# Side-chain replacements in a minibinder against a mitochondrially encoded protein

A phenylalanine on one target helix stood out at this site, ringed by five aromatic side chains of the starting design, a 67-residue minibinder. The target was a protein, or possibly one domain, listed under "Mitochondrion, complete genome". All structures and outcomes here were predicted by computation, and none was measured.

Target sequence: MHITLVLRSYDRSSLTKAVKLLCFLGHSLQTKTCQTWALSLHPLPTKVKKYTLLRSPHIDKKSREQIELKTYQKAIHIKNIQDKKTFLGFLHLVKLVHLDGVQCKCTFEAHTSL

Starting binder: DDDYEEERELYEEFRELFVRAARKLAGGNKKLIRGFAELARAFFDAYQNGDLEALREIVREIKEILQ

Folding the sequences together gives this model.
């Protein structure tokens, strides 16, 4: 069973702290019940959205203001999950851990031999 | 033993307690999950700062919740 935690934030430092926290918690389980847990951190492309704003009706077209909204993201992959009960508890914890300004999305990947 | 050895012992104790906590949290008790989430975050912060007094207190609080 594989899981991917995708973390997204508008603030890079908040993302970094959240990644460190979740990696710390995942590693804390790795050596006691899930000795084969493989945590890996993967960079993801920064998402950029551009918005055009008009500050004044008298602003000419060449001076139109554009604002970029950058969404930073990283993925944590967790593989070789053997103890499903412990893992479910970990997921409950991750959902309720307070991550200031960071969105966490969990994606499950089942083995083909279900 | 010096302070960093106690820090490692507290971390190892936290890991044992965290496994027990995770198994209890599988039942979905939101109050229990929220309490452990706060303590786990506090442990992480204390561990990053080498704050032994905080680590000792957090481990004790986790033990009380697991009673």
């Amino acid at each position: 069973m594989h899981i991917t935690l995708v973390l997204r934030s508008y603030d890079r430092s908040s993302l970094t702290k959240a990644v460190k926290l979740l990696c710390f918690l995942g590693h804390s389980l790795q050596t006691k019940t899930c000795q084969t847990w493989a945590l890996s951190l993967h960079p993801l492309p920064t998402k950029v959205k551009k918005y055009t704003l008009l500050r004044s009706p008298h602003i000419d077209k060449k001076s139109r203001e554009q604002i970029e909204l950058k969404t930073y993201q990283k993925a944590i992959h967790i593989k070789n999950i053997q103890d499903k009960k412990t893992f479910l508890g970990f997921l409950h914890l991750v959902k309720l851990v307070h991550l200031d300004g960071v969105q966490c999305k969990c994606t499950f990947e089942a083995h083909t031999s279900l | 033993d010096d302070d960093y050895e106690e820090e490692r012992e507290l971390y190892e104790e936290f890991r044992e307690l965290f496994v027990r906590a995770a198994r209890k949290l599988a039942g979905g008790n939101k109050k229990l999950i929220r309490g452990f989430a706060e303590l786990a975050r506090a442990f992480f912060d204390a561990y990053q700062n080498g704050d032994l007094e905080a680590l000792r207190e957090i481990v004790r609080e986790i033990k009380e919740i697991l009673q």

Each round was compared with the parent, the best design up to that point. Residues belong to the binder unless marked as the target's.

## Round 1: Phe3, Leu36 and Gln43

Phenylalanine in place of Asp3, leucine in place of Phe36 and glutamine in place of Phe43 were computed to be strongly unfavorable. In the parent, Phe36 and Phe43 on helix 2 had rested against target Leu93 and Phe24 respectively, while Asp3 had no lasting contact. The variant could not be placed reliably, perhaps because two hydrophobic contacts were weakened together.

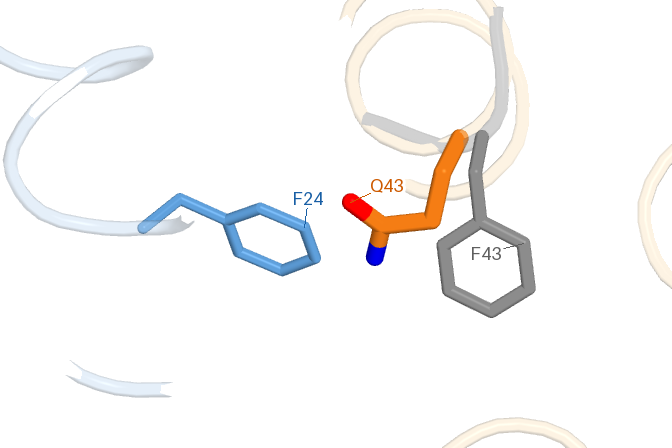
Glutamine in place of Phe43 near target Phe24, overlaid on the parent's pose, with the old side chain gray, the new one orange and the target blue. Throughout, dashed lines are the polar contacts of just the one model drawn; a bond that most other predictions lack is treated as absent in the text.

## Round 2: Leu36 and Leu43

With leucine in place of both Phe36 and Phe43, computed binding went down sharply. The leucines still reached target Leu93 and Phe24, but helix 1 lost contacts with target Thr33 and Thr86. Leucine may have filled one or both spaces less well than a ring.

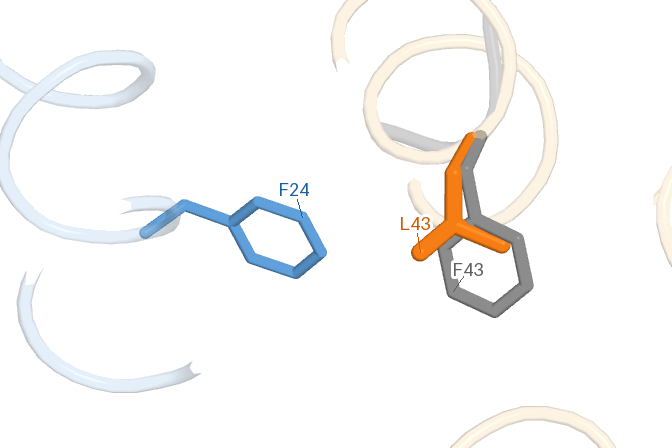
Leucine in place of Phe43, beside target Phe24.

## Round 3: Tyr22 and Glu44

Tyrosine in place of Ala22 and glutamate in place of Phe44 sent computed binding far down. Ala22 had sat against target Thr86 and Gly89, and Phe44 against target Lys20, Leu21 and Phe24. No dependable pose emerged. Crowding at position 22 and a charge on a hydrophobic patch were both plausible causes.

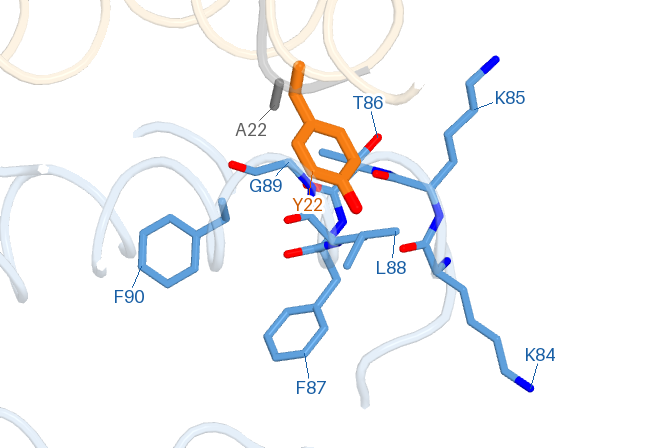
Tyrosine in place of Ala22, overlaid on the parent's pose beside target Lys84 through Phe90.

## Round 4: Lys34 and Met43

Lysine in place of Arg34 and methionine in place of Phe43 left computed binding essentially unchanged, and the parent was kept. Position 34 still grazed target Leu96, and Met43 took over the contact with target Phe24. Flexible, nonpolar methionine apparently stood in for the ring here.

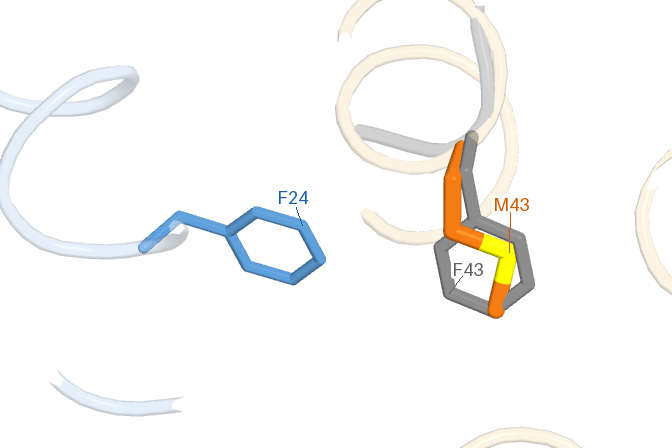
Methionine in place of Phe43, beside target Phe24.

## Round 5: Ile25, Gly26 and Ser33

Isoleucine in place of Leu25, glycine in place of Ala26 and serine in place of Ile33 were computed to be favorable, and all three were carried forward. Ile25 on helix 1 retained target Gly89 and Leu93 and added target His92. Gly26 only brushed target Lys85 and Leu88, where alanine had packed.

On helix 2, Ser33 exchanged nonpolar contacts with target His92 and Leu96 for a hydrogen bond to that histidine. A polar partner may have suited the imidazole ring, although no replacement was tested alone.

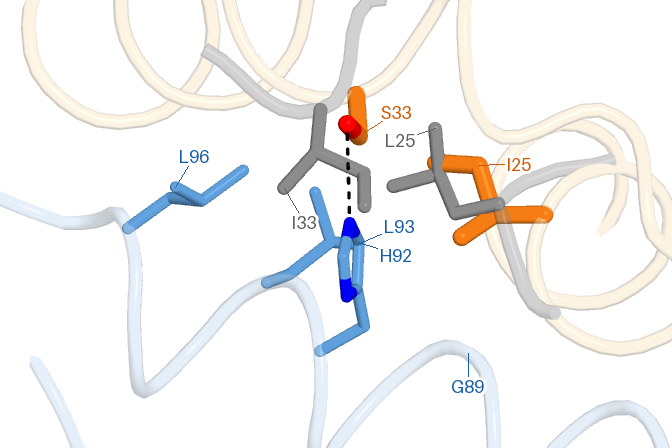
Isoleucine in place of Leu25 and serine in place of Ile33, with target Gly89, His92, Leu93 and Leu96.

## Round 6: Ile32 and Phe47

With isoleucine in place of Leu32 and phenylalanine in place of Tyr47, computed binding went up, and this variant became the parent. Position 32 had no stable target contact before or after. Phe47 stayed against target Phe24, and Phe14 gained target Leu25. Dropping the hydroxyl may have suited the aromatic cluster, or Ile32 may have adjusted the binder's own packing.

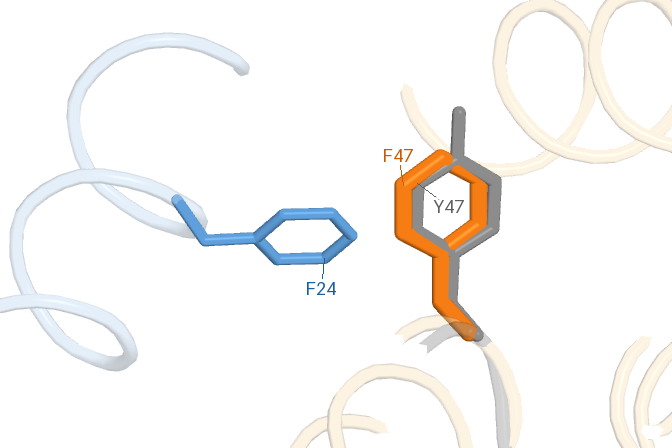
Phenylalanine in place of Tyr47, beside target Phe24.

## Round 7: Gln15, Leu23 and Leu44

Glutamine in place of Arg15, leucine in place of Arg23 and leucine in place of Phe44 were computed to be highly unfavorable. Arg15 had hydrogen-bonded to the target backbone at His27 and Gln30, Arg23 had paired with target Asp83, and Phe44 had spanned target Lys17, Lys20, Leu21 and Phe24. Removing polar anchors along with a ring probably explained why the pose became uncertain.

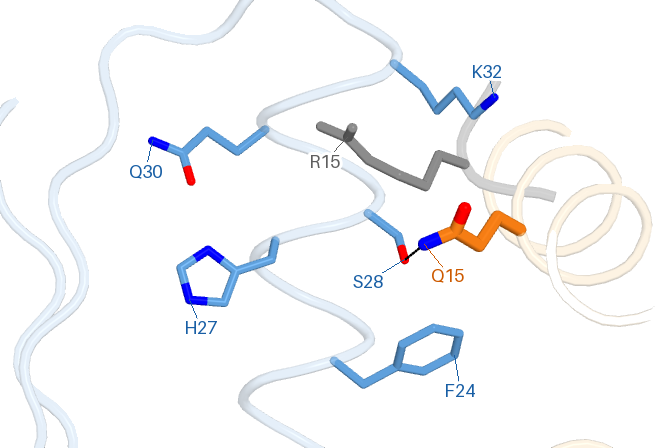
Glutamine in place of Arg15, near target His27, Ser28 and Gln30.

## Round 8: Gln14 and Val37

Glutamine in place of Phe14 and valine in place of Ala37 brought computed binding down steeply. Phe14 had covered target Phe24 and Leu25, and Ala37 had met target Leu96. With no trustworthy pose, added polarity at 14 and added bulk at 37 both remained possible causes.

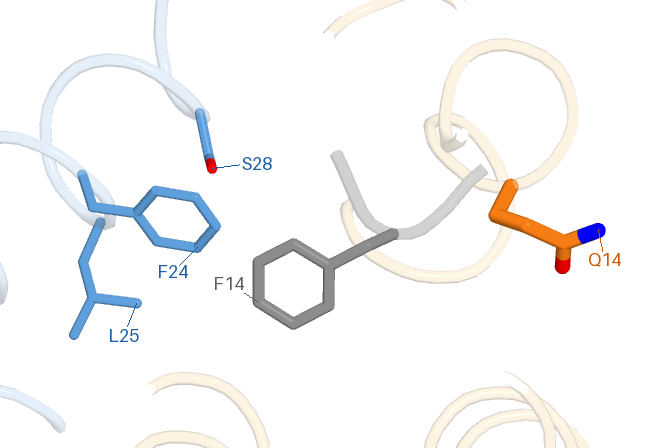
Glutamine in place of Phe14, overlaid on the parent's pose near target Phe24, Leu25 and Ser28.

## Round 9: Ala33 and Leu44

Alanine in place of Ser33, paired with leucine in place of Phe44, was computed to be very unfavorable. Alanine could not hydrogen-bond to target His92. Leu44 kept target Leu21 and Phe24 but no longer reached target Lys17 and Lys20. Either loss could have mattered.

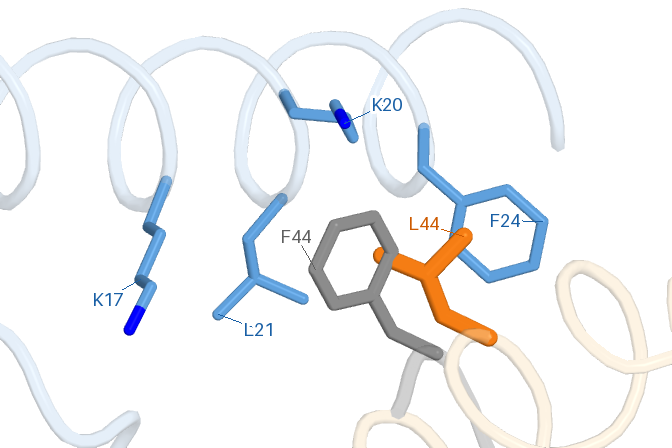
Leucine in place of Phe44, with target Lys17, Lys20, Leu21 and Phe24.

## Round 10: His34 and Met43

With histidine in place of Arg34 and methionine in place of Phe43, computed binding fell a long way. The old residues had leaned on target Leu96 and Phe24 respectively, and the variant had no reliable placement. Met43 had been tolerated in round 4, which cast suspicion on His34, but the parent had also changed since then.

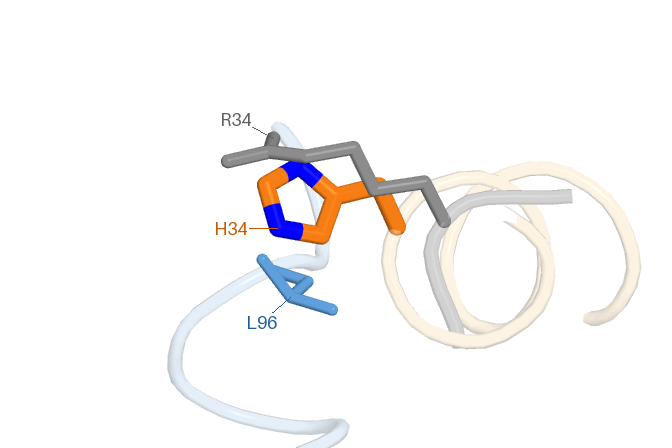
Histidine in place of Arg34, overlaid on the parent's pose beside target Leu96.

## Round 11: Leu41 and Glu44

Leucine in place of Arg41 and glutamate in place of Phe44 were computed to be unfavorable. Position 41 lost a salt bridge to target Asp100 and a hydrogen bond to the backbone of target His98. Glu44 touched only target Leu21 and Phe24. Leu41 added target Val97 and removed a positive charge near target Lys17, which may have softened the cost.

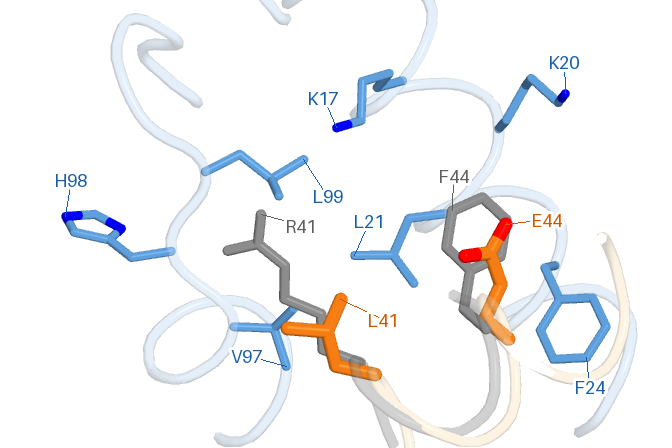
Leucine in place of Arg41 and glutamate in place of Phe44, near target Leu21, Phe24, Val97 and His98.

## Round 12: Lys14 and Pro25

Lysine in place of Phe14 and proline in place of Ile25 drove computed binding far down. No convincing complex was predicted. Lysine would have put a charge against target Phe24 and Leu25, while proline may have distorted helix 1 where it met target Gly89, His92 and Leu93.

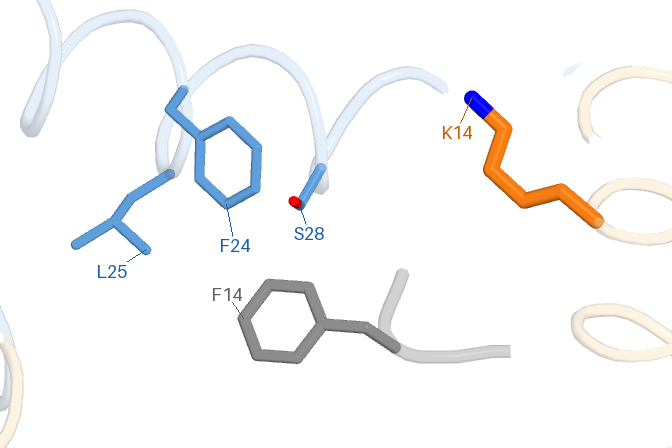
Lysine in place of Phe14, overlaid on the parent's pose near target Phe24, Leu25 and Ser28.

## Round 13: Leu14 and Thr25

Leucine in place of Phe14 and threonine in place of Ile25 were computed to be strongly unfavorable. Leu14 held target Phe24 but lost target Leu25, while Thr25 kept the same neighbors with less nonpolar surface. The binder shifted and Arg15 changed hydrogen-bond partners, suggesting that the larger side chains had helped seat helix 1.

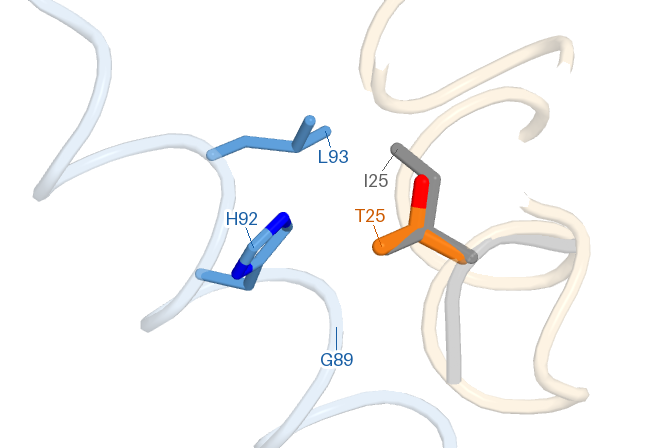
Threonine in place of Ile25, with target Gly89, His92 and Leu93.

## Round 14: Leu18, Leu41 and Ile44

With leucine in place of both Phe18 and Arg41, and isoleucine in place of Phe44, computed binding dropped heavily. Phe18 had bridged two target helices, whereas Leu18 kept target Leu25, Ser28 and Leu29 but fell short of target Phe90 and Leu93. The polar bonds of Arg41 and the lysine contacts of Phe44 also disappeared, so the cost may have been shared.

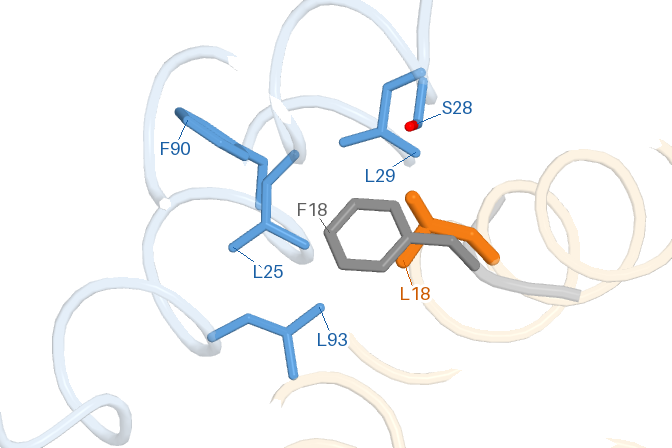
Leucine in place of Phe18, with target Leu25, Ser28, Leu29, Phe90 and Leu93.

## Round 15: Lys14, Ala15 and Pro37

Lysine in place of Phe14, alanine in place of Arg15 and proline in place of Ala37 were computed to be highly unfavorable. The pose was unresolved. Lysine probably suited target Phe24 and Leu25 poorly, alanine could not supply arginine's hydrogen bonds, and proline risked bending helix 2 beside target Leu96.

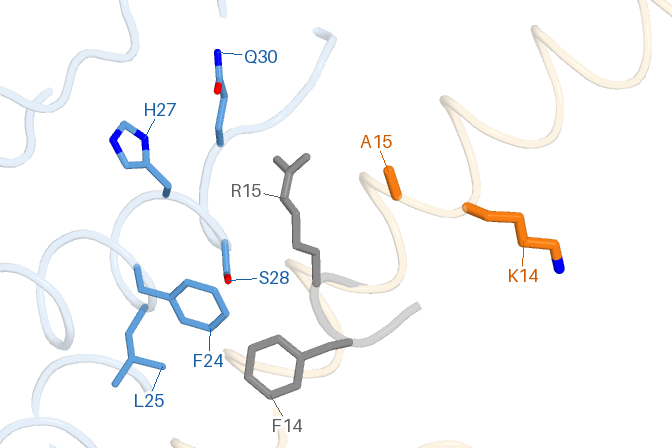
Lysine in place of Phe14 and alanine in place of Arg15, overlaid on the parent's pose near target Phe24, Leu25, His27 and Gln30.

## Round 16: Leu37 and Leu43

Leucine in place of both Ala37 and Phe43 lowered computed binding greatly. Leu37 reached target Leu93 as well as Leu96, but Leu43 lost hold of target Phe24. The extra bulk at 37 may have displaced helix 2, or leucine may have been too short at 43.

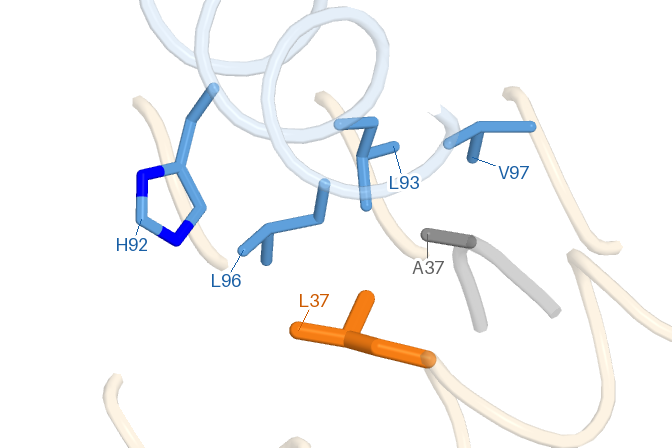
Leucine in place of Ala37, with target His92, Leu93, Leu96 and Val97.

## Round 17: Phe11, Leu14 and Tyr43

With phenylalanine in place of Tyr11, leucine in place of Phe14 and tyrosine in place of Phe43, computed binding went down sharply. Tyr43 still met target Phe24, but positions 11 and 14 no longer did, and Phe18 lost target Leu25, Ser28 and Leu29. This stretch of helix 1 appeared to have lost its hydrophobic seating, despite a new salt bridge from Glu12 to target Lys32.

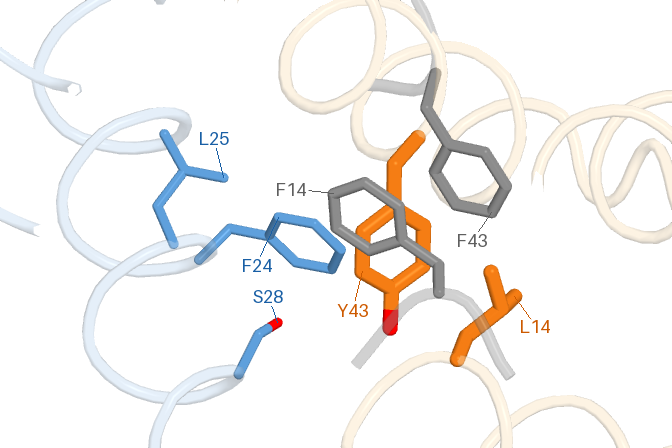
Leucine in place of Phe14 and tyrosine in place of Phe43, with target Phe24, Leu25 and Ser28.

## Round 18: Glu25, Pro41 and Glu44

Glutamate in place of both Ile25 and Phe44, with proline in place of Arg41, was computed to be very unfavorable. No settled pose was found. The acids would have faced hydrophobic surfaces around target Leu93 and Phe24, and proline removed the partner of target Asp100 while possibly straining helix 2.

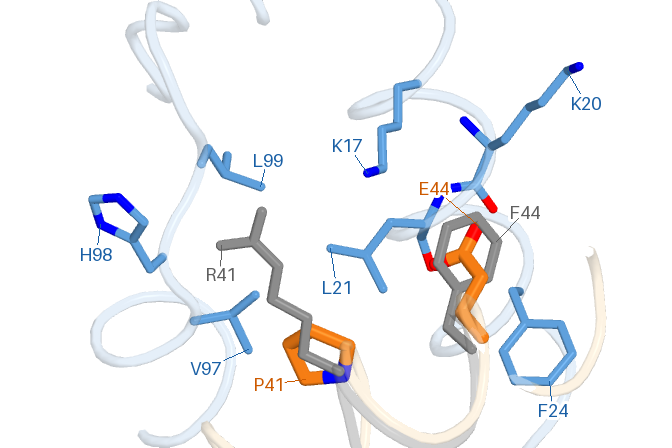
Proline in place of Arg41 and glutamate in place of Phe44, overlaid on the parent's pose near target Lys17, Leu21, Phe24 and His98.

## The resulting design

The best design came from round 6 and carried Ile25, Gly26, Ile32, Ser33 and Phe47. Its computed binding was far above that of the start, and its interface was predicted with confidence.

Final binder: DDDYEEERELYEEFRELFVRAARKIGGGNKKISRGFAELARAFFDAFQNGDLEALREIVREIKEILQ

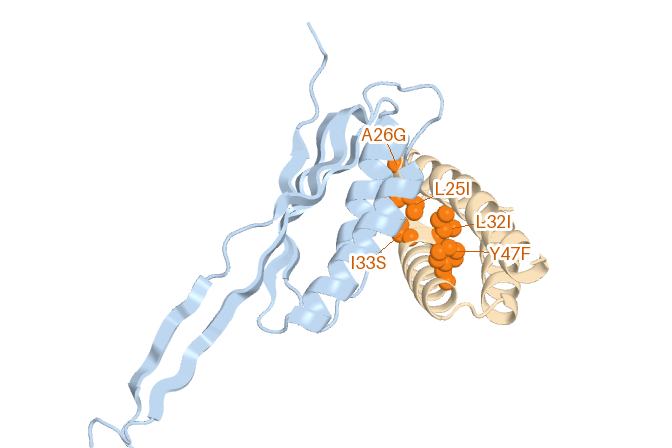
The final complex, with the target pale blue, the binder pale orange and the side chains that differ from the start as orange spheres.

## What the predictions favored

The predictions favored an aromatic enclosure of target Phe24, built from Tyr11, Phe14, Phe43, Phe44 and Phe47. They also favored hydrophobic cover of target Leu93 by Phe18, Ile25 and Phe36, with small alanines nearby at 22 and 37. Around this core, the preferred design had polar partners: Arg15 for the target backbone, Arg23 for target Asp83, Ser33 for target His92 and Arg41 for target Asp100.

Replacements always came in groups, so these preferences remained inferences for individual positions. The predictions argued against charged or polar residues in the aromatic cluster, leucine in place of interface phenylalanines, bulk at 22 or 37, loss of the anchoring arginines, and proline in either contact helix.